Researcher: What surface of the target does this nanobody cover?

Modeller: The target is a bacterial acyl carrier protein, and the binder lies across a mostly helical face with hydrophobic side chains in the middle and acidic ones around the edge. All structures and binding outcomes here are computed, not measured.

Researcher: The target sequence is: MNHNEILEQLTPIFAKVFFDESIKISEKTTAADVVGWDSLNHVALISEVENHFNVQFDIDDIVSMKNVGDMVALIQKNVD

The starting nanobody is: EVQLVESGGGLVQAGGSLRLSCVASGINAHIGFMAWYRQPPGNERDWVATIFGDRTKYADSVKGRFTVSRDNAKNTLYLQMNSLEPEDTATYYCWDVPGDIWGQGTLVTVSS

Backbone model:
Amino acid sequence: MNHNEILEQLTPIFAKVFFDESIKISEKTTAADVVGWDSLNHVALISEVENHFNVQFDIDDIVSMKNVGDMVALIQKNVD
Amino acid sequence: EVQLVESGGGLVQAGGSLRLSCVASGINAHIGFMAWYRQPPGNERDWVATIFGDRTKYADSVKGRFTVSRDNAKNTLYLQMNSLEPEDTATYYCWDVPGDIWGQGTLVTVSS
Repeated sequence: MNHNEILEQLTPIFAKVFFDESIKISEKTTAADVVGWDSLNHVALISEVENHFNVQFDIDDIVSMKNVGDMVALIQKNVD
Repeated sequence: EVQLVESGGGLVQAGGSLRLSCVASGINAHIGFMAWYRQPPGNERDWVATIFGDRTKYADSVKGRFTVSRDNAKNTLYLQMNSLEPEDTATYYCWDVPGDIWGQGTLVTVSS
């Protein structure tokens, strides 16, 4: 899967977790850019992503994510 | 909005144990994605442990001796420290990772 395909699949996941069907995300999107991105929703977001892509991220990789671009790269690494 | 308060530090002899607490308070305070750091005297903050949902990870220097746990009913994160060594002497901080919020710290002194 390429970056754009992963990003397109992430958008509805973000919409679901943050209750915002009009949400727009990019590789540069951070937690500060998304209303309601707290520690509880962070756990929920990662869980939904792992279920969707059928992967399980290492906690070091989760901690190292600074933006959505890092998440896309991590997904690509684990599905390819 | 979220405030973190650490407690449980003190003076303990090498080989002893302490349990640190980090109480989260404020509107929508959550302890789902938290970390413990420590700052030895005159040094930078070092990572100790992270908890993310049901997953935990520890620095190699504390693995097997320290355990992170939480009590969601009390909105409290714990750090159980066993087999303490003088090198564990530091101010210990809890950190709300997504919110980038730090507690005030609690001092742990381990004497030989």

With residues numbered sequentially along each chain, not by an antibody scheme, what touches what?

Modeller: In the binder's CDR1, H30 meets target S39 and L40, while F33 rests on S39, H42, I62 and V63. In CDR2, T50 touches target I59, and F52 lies against H42, V43, I46 and I62. Binder R55 and K57 form salt bridges with target E50 and D60, respectively. In CDR3, P98 sits against target D38, S39 and H42.

Researcher: What does G32D do in the binder's CDR1?

Modeller: It is predicted to improve binding. The glycine only grazes target S39 and V43, whereas the aspartate lies against S39 and L40 and makes a backbone hydrogen bond to S39. Binder N28 also gains contact with target D38. A closer fit of the loop probably explains the gain, and this design becomes the current lead.

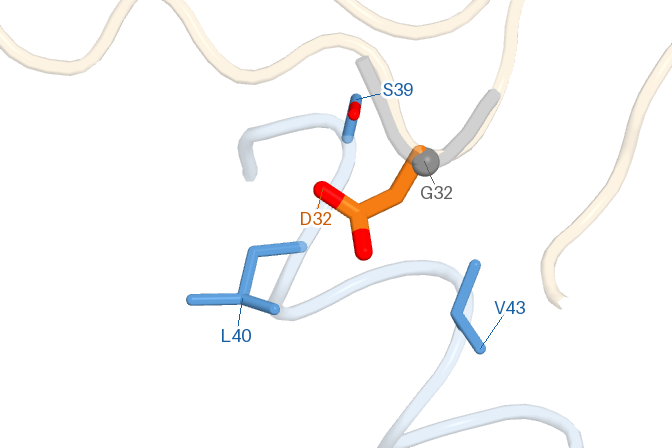
G32D beside target S39, L40 and V43, with the old side chain gray, the new one orange and target residues blue. Dashes in these pictures mark polar contacts in a single prediction; the description keeps to bonds found in a majority of the models.

Researcher: How does the lead fare with F33Y, F52R and K57R together?

Modeller: Predicted binding is sharply reduced, and no reliable complex emerges. In the lead, both phenylalanines cover the hydrophobic patch around target I62, and binder K57 pairs with target D58 and D60. Adding a hydroxyl and a charge at that patch could be costly, but the three effects cannot be separated.

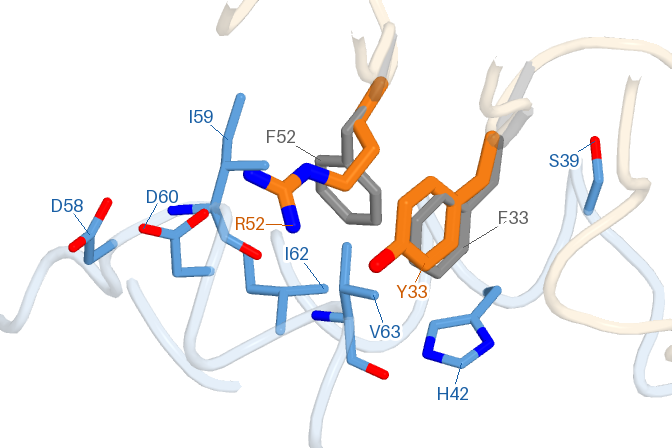
F52R and F33Y laid onto the earlier design's pose, near target H42, I59, I62 and V63.

Researcher: And a design with N28D, F33L and R55D?

Modeller: It is expected to reduce affinity greatly. Its placement is uncertain, so only the old contacts offer clues. Aspartates replace binder residues that face the acidic target residues D38 and E50, which may cause repulsion, and leucine lacks the broad ring that F33 lays on target H42, I62 and V63. Any of these could contribute.

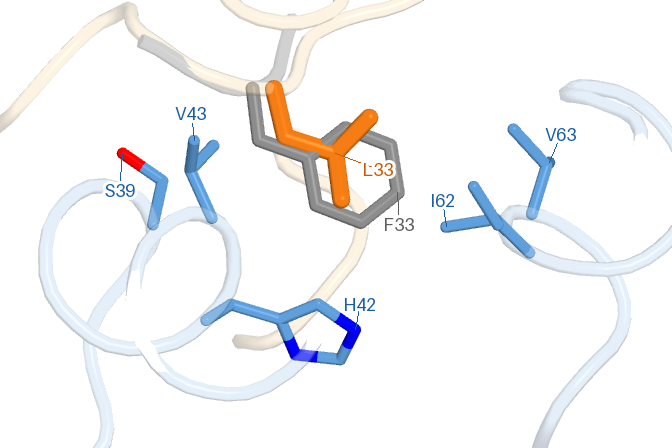
F33L with target S39, H42, V43, I62 and V63.

Researcher: What about D32A, F33P and F52Y?

Modeller: This set is predicted to be very harmful, leaving no trustworthy pose. Alanine shortens the side chain beside target S39 and L40. Proline removes an aromatic ring and constrains the backbone where F33 hydrogen-bonds to target S39. Tyrosine adds a hydroxyl to the ring lying on target V43 and I46. No single replacement can be blamed.

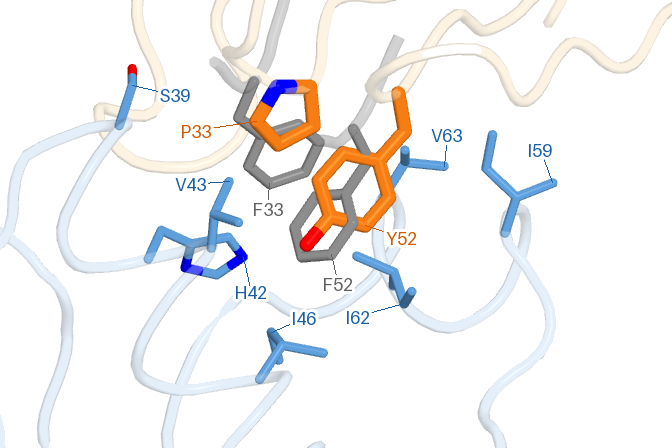
F52Y and F33P with target S39, H42, V43, I46 and I62.

Researcher: Suppose CDR2 takes G53D, R55P and T56A.

Modeller: That is predicted to impair binding severely, with no dependable docking arrangement. Binder G53 and T56 only brush target V43 and I59. Binder R55, however, pairs with target E50, hydrogen-bonds to the backbone of target F57 and leans on I59. Proline cannot supply those polar contacts and may distort the loop, though the other replacements could matter too.

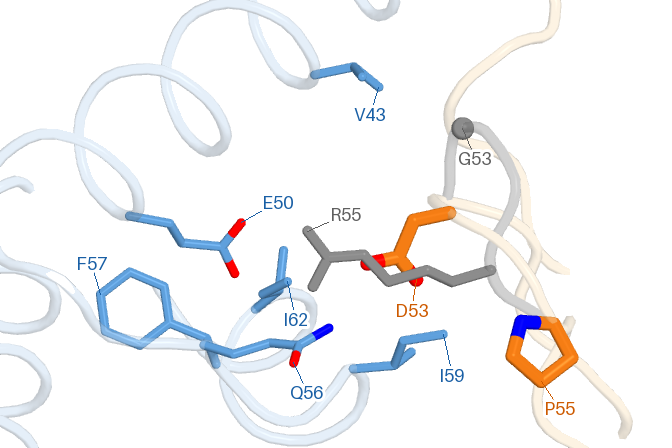
R55P and G53D laid onto the earlier design's pose, near target V43, E50, F57 and I59.

Researcher: How do F33M, T56N and K57T turn out?

Modeller: Predicted binding is again much reduced, and the binder has no well-defined position. Methionine is hydrophobic but more flexible than the ring it replaces over target I62 and V63. Threonine at 57 lacks the lysine's charge for target D58 and D60. Both are plausible costs, and neither can be told apart from the effect of T56N.

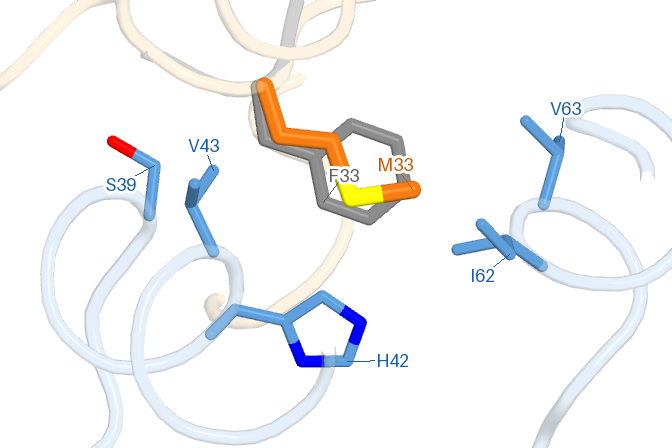
F33M with target S39, H42, V43, I62 and V63.

Researcher: What happens with N28Y alone?

Modeller: Predicted binding is essentially unchanged. The asparagine touches target D38, and the tyrosine keeps that contact while also reaching G36. Extra contact with this target loop seems to add little, so the lead retains N28.

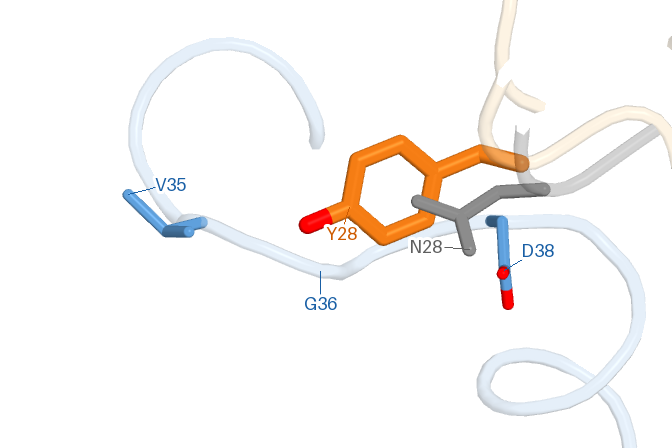
N28Y beside target V35, G36 and D38.

Researcher: And F33Q alone?

Modeller: It is expected to reduce affinity substantially, and no credible pose is found. Here the loss belongs to position 33. Phenylalanine spreads a flat, nonpolar ring over target H42, I62 and V63. A flexible, polar glutamine is probably a poor substitute on a surface offering its amide few hydrogen-bond partners.

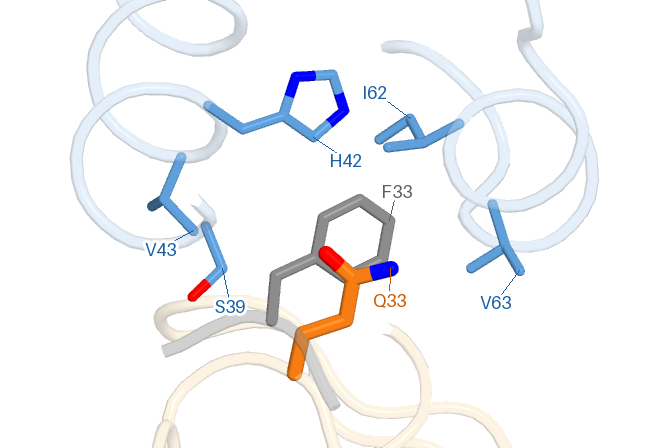
F33Q with target S39, H42, V43, I62 and V63.

Researcher: What is the effect of R55Y?

Modeller: This replacement is predicted to be highly harmful, with the complex no longer well defined. Tyrosine might still lean on target I59, but it cannot form the arginine's salt bridge with target E50. That suggests the site needs a long, positive hydrogen-bond donor, which would also fit the earlier designs containing aspartate or proline here.

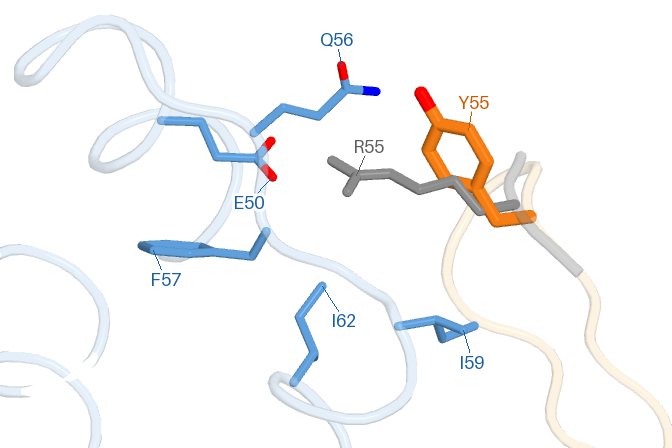
R55Y with target E50, F57, I59 and I62.

Researcher: How about G53P, K57R and P98L together?

Modeller: The combination is predicted to impair binding heavily and yields no reliable pose. Proline restricts the backbone near target V43, arginine keeps the charge but alters the shape facing target D58 and D60, and leucine changes the contact with D38, S39 and H42. These contacts do not reveal which change matters.

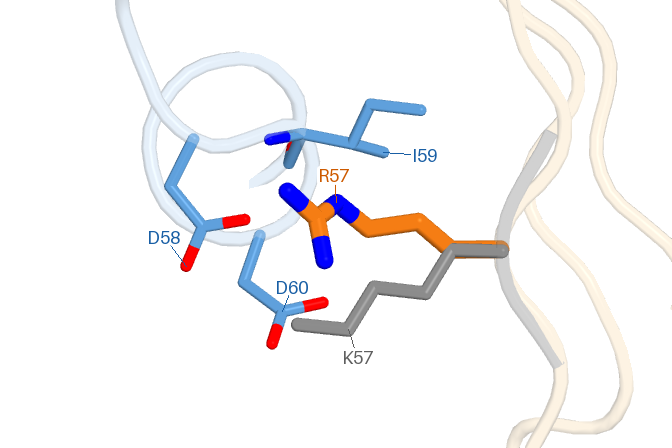
K57R laid onto the earlier design's pose, beside target D58, I59 and D60.

Researcher: What does G53Y do?

Modeller: It is expected to enhance affinity greatly. Where glycine hardly reaches target V43, tyrosine lies against both V43 and S47, probably covering helix surface that was left open. CDR1 contacts shift too. Binder N28 and H30 trade packing on target D38 for hydrogen bonds to D38 and S39, respectively. N28 also meets target L40, while binder D32 loses its backbone bond to S39. This is now the current lead, carrying G32D and G53Y.

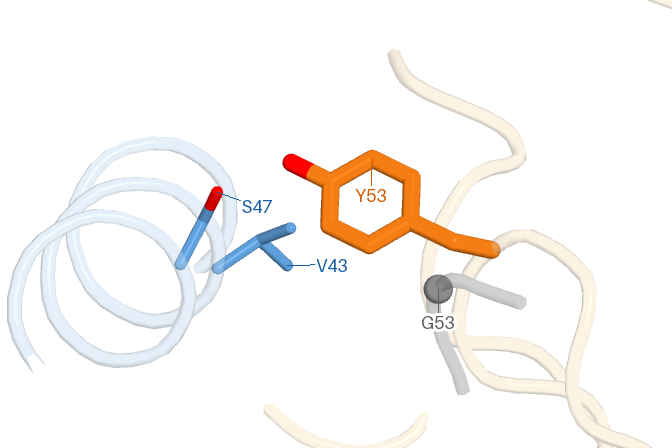
G53Y beside target V43 and S47, with the old binder laid onto the new pose.

Researcher: What if that lead takes H30D?

Modeller: Predicted binding is strongly reduced. Histidine hydrogen-bonds to target S39 and rests against S39 and L40, while aspartate keeps only the L40 contact. Losing the hold on S39 is a likely cost in this design, so the lead stays as it is.

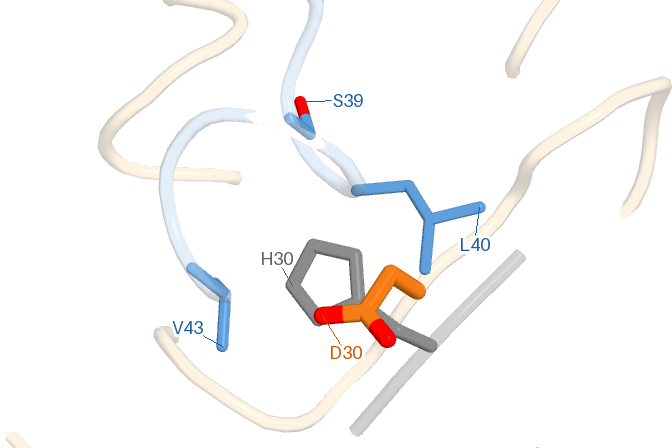
H30D with target S39, L40 and V43.

Researcher: And H30D combined with Y53G and P98L?

Modeller: Together they are predicted to improve binding. Proline at 98 touches target S39 and H42, whereas leucine reaches A31, W37, D38 and H42. Binder D30 touches target S39 but lacks the histidine's hydrogen bond and sits near the like charge of D38. Glycine at 53 gives up the tyrosine's packing on target V43 and S47. Elsewhere, binder D32 gains contact with target S39 and L40, and F52 with H42, while N28 lets go of D38 and L40, and F33 of V43.

The leucine's wider reach is a plausible source of the gain, but no design isolates it, and these replacements may depend on one another. The current lead now carries H30D, G32D and P98L.

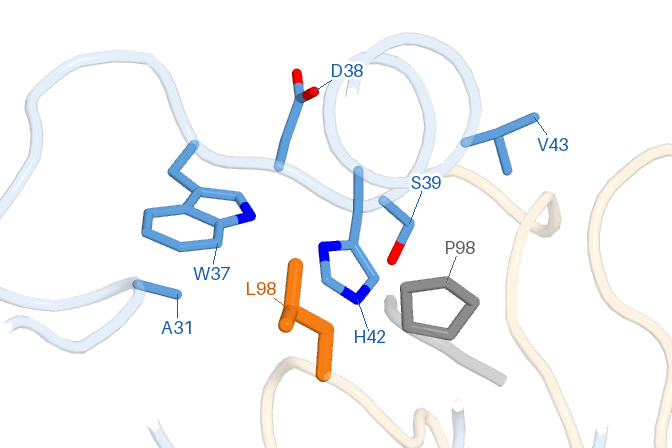
P98L with target A31, W37, D38, S39 and H42.

Researcher: How does T50K affect this lead?

Modeller: It is predicted to be harmless, with no clear benefit. Threonine touches target I59, and lysine adds contact with V63 and a salt bridge to D60. Meanwhile, binder K57 loses its salt bridge to target D58, so the changes may cancel. T50 is kept.

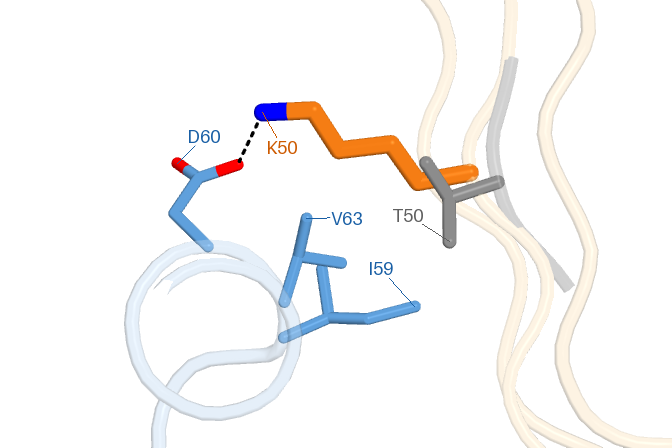
T50K beside target I59, D60 and V63.

Researcher: What about F33R?

Modeller: That is predicted to impair binding drastically, leaving no convincing pose. The phenylalanine still covers target H42, I62 and V63 in this lead. Although the target is acidic overall, this patch is largely nonpolar, and burying a charge there is probably costly.

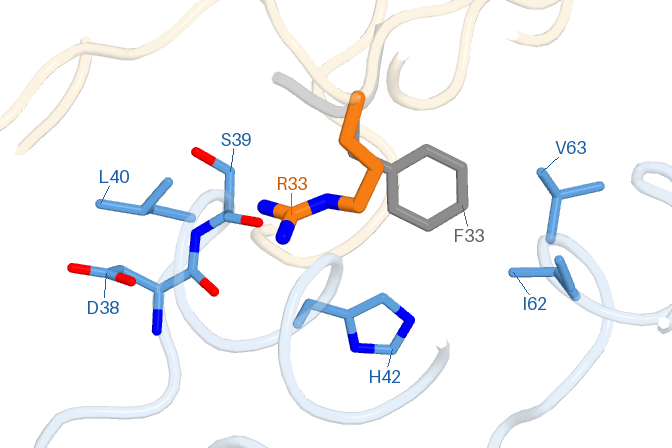
F33R with target D38, S39, H42, I62 and V63.

Researcher: And I51N?

Modeller: Predicted binding is about the same. Both isoleucine and asparagine make only glancing contact with target I59, so this side chain seems to contribute little to the interface. The lead keeps I51.

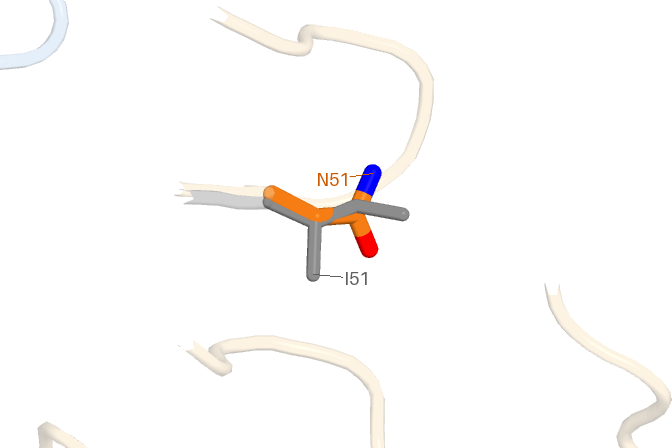
I51N, with no target residue close enough to be drawn.

Researcher: Which design comes out best overall?

Modeller: The one with H30D, G32D and P98L. Its modelled interface is well defined, and its predicted binding is much improved over the start.

Its sequence is: EVQLVESGGGLVQAGGSLRLSCVASGINADIDFMAWYRQPPGNERDWVATIFGDRTKYADSVKGRFTVSRDNAKNTLYLQMNSLEPEDTATYYCWDVLGDIWGQGTLVTVSS

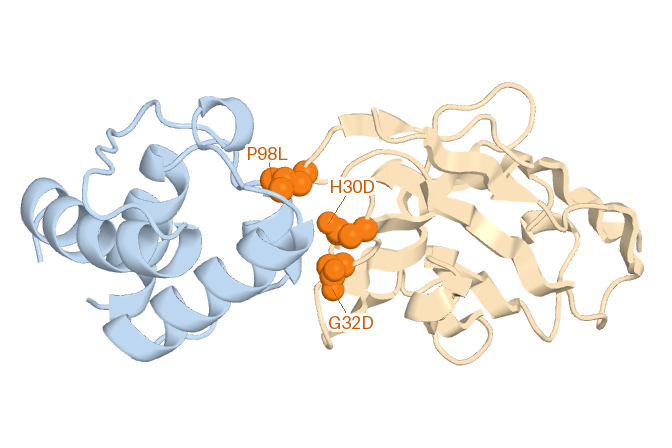
The whole final complex, with the target pale blue, the binder pale orange and side chains that differ from the start as orange spheres.

Researcher: What does this target want from a binder?

Modeller: The predictions favor a hydrophobic centre with positive charges beside it. Binder F33 and F52 cover target H42, V43, I46, I59, I62 and V63. Binder R55 pairs with target E50 and the F57 backbone, and binder K57 pairs with target D58 and D60. Single replacements support the need for F33 and R55, while the case for F52 and K57 rests on contacts and combined changes.

Around that centre, the predictions favor aspartate at 32, against target S39 and L40. They also favor either tyrosine at 53 with histidine at 30, or leucine at 98 with aspartate at 30 and glycine at 53. Tyrosine at 53 with leucine at 98 remains untested. The replacements at 28, 50 and 51 make little predicted difference.

The predictions argue against polar or charged side chains at 33, against giving up the arginine at 55, and against assuming that a replacement such as H30D behaves alike in every design.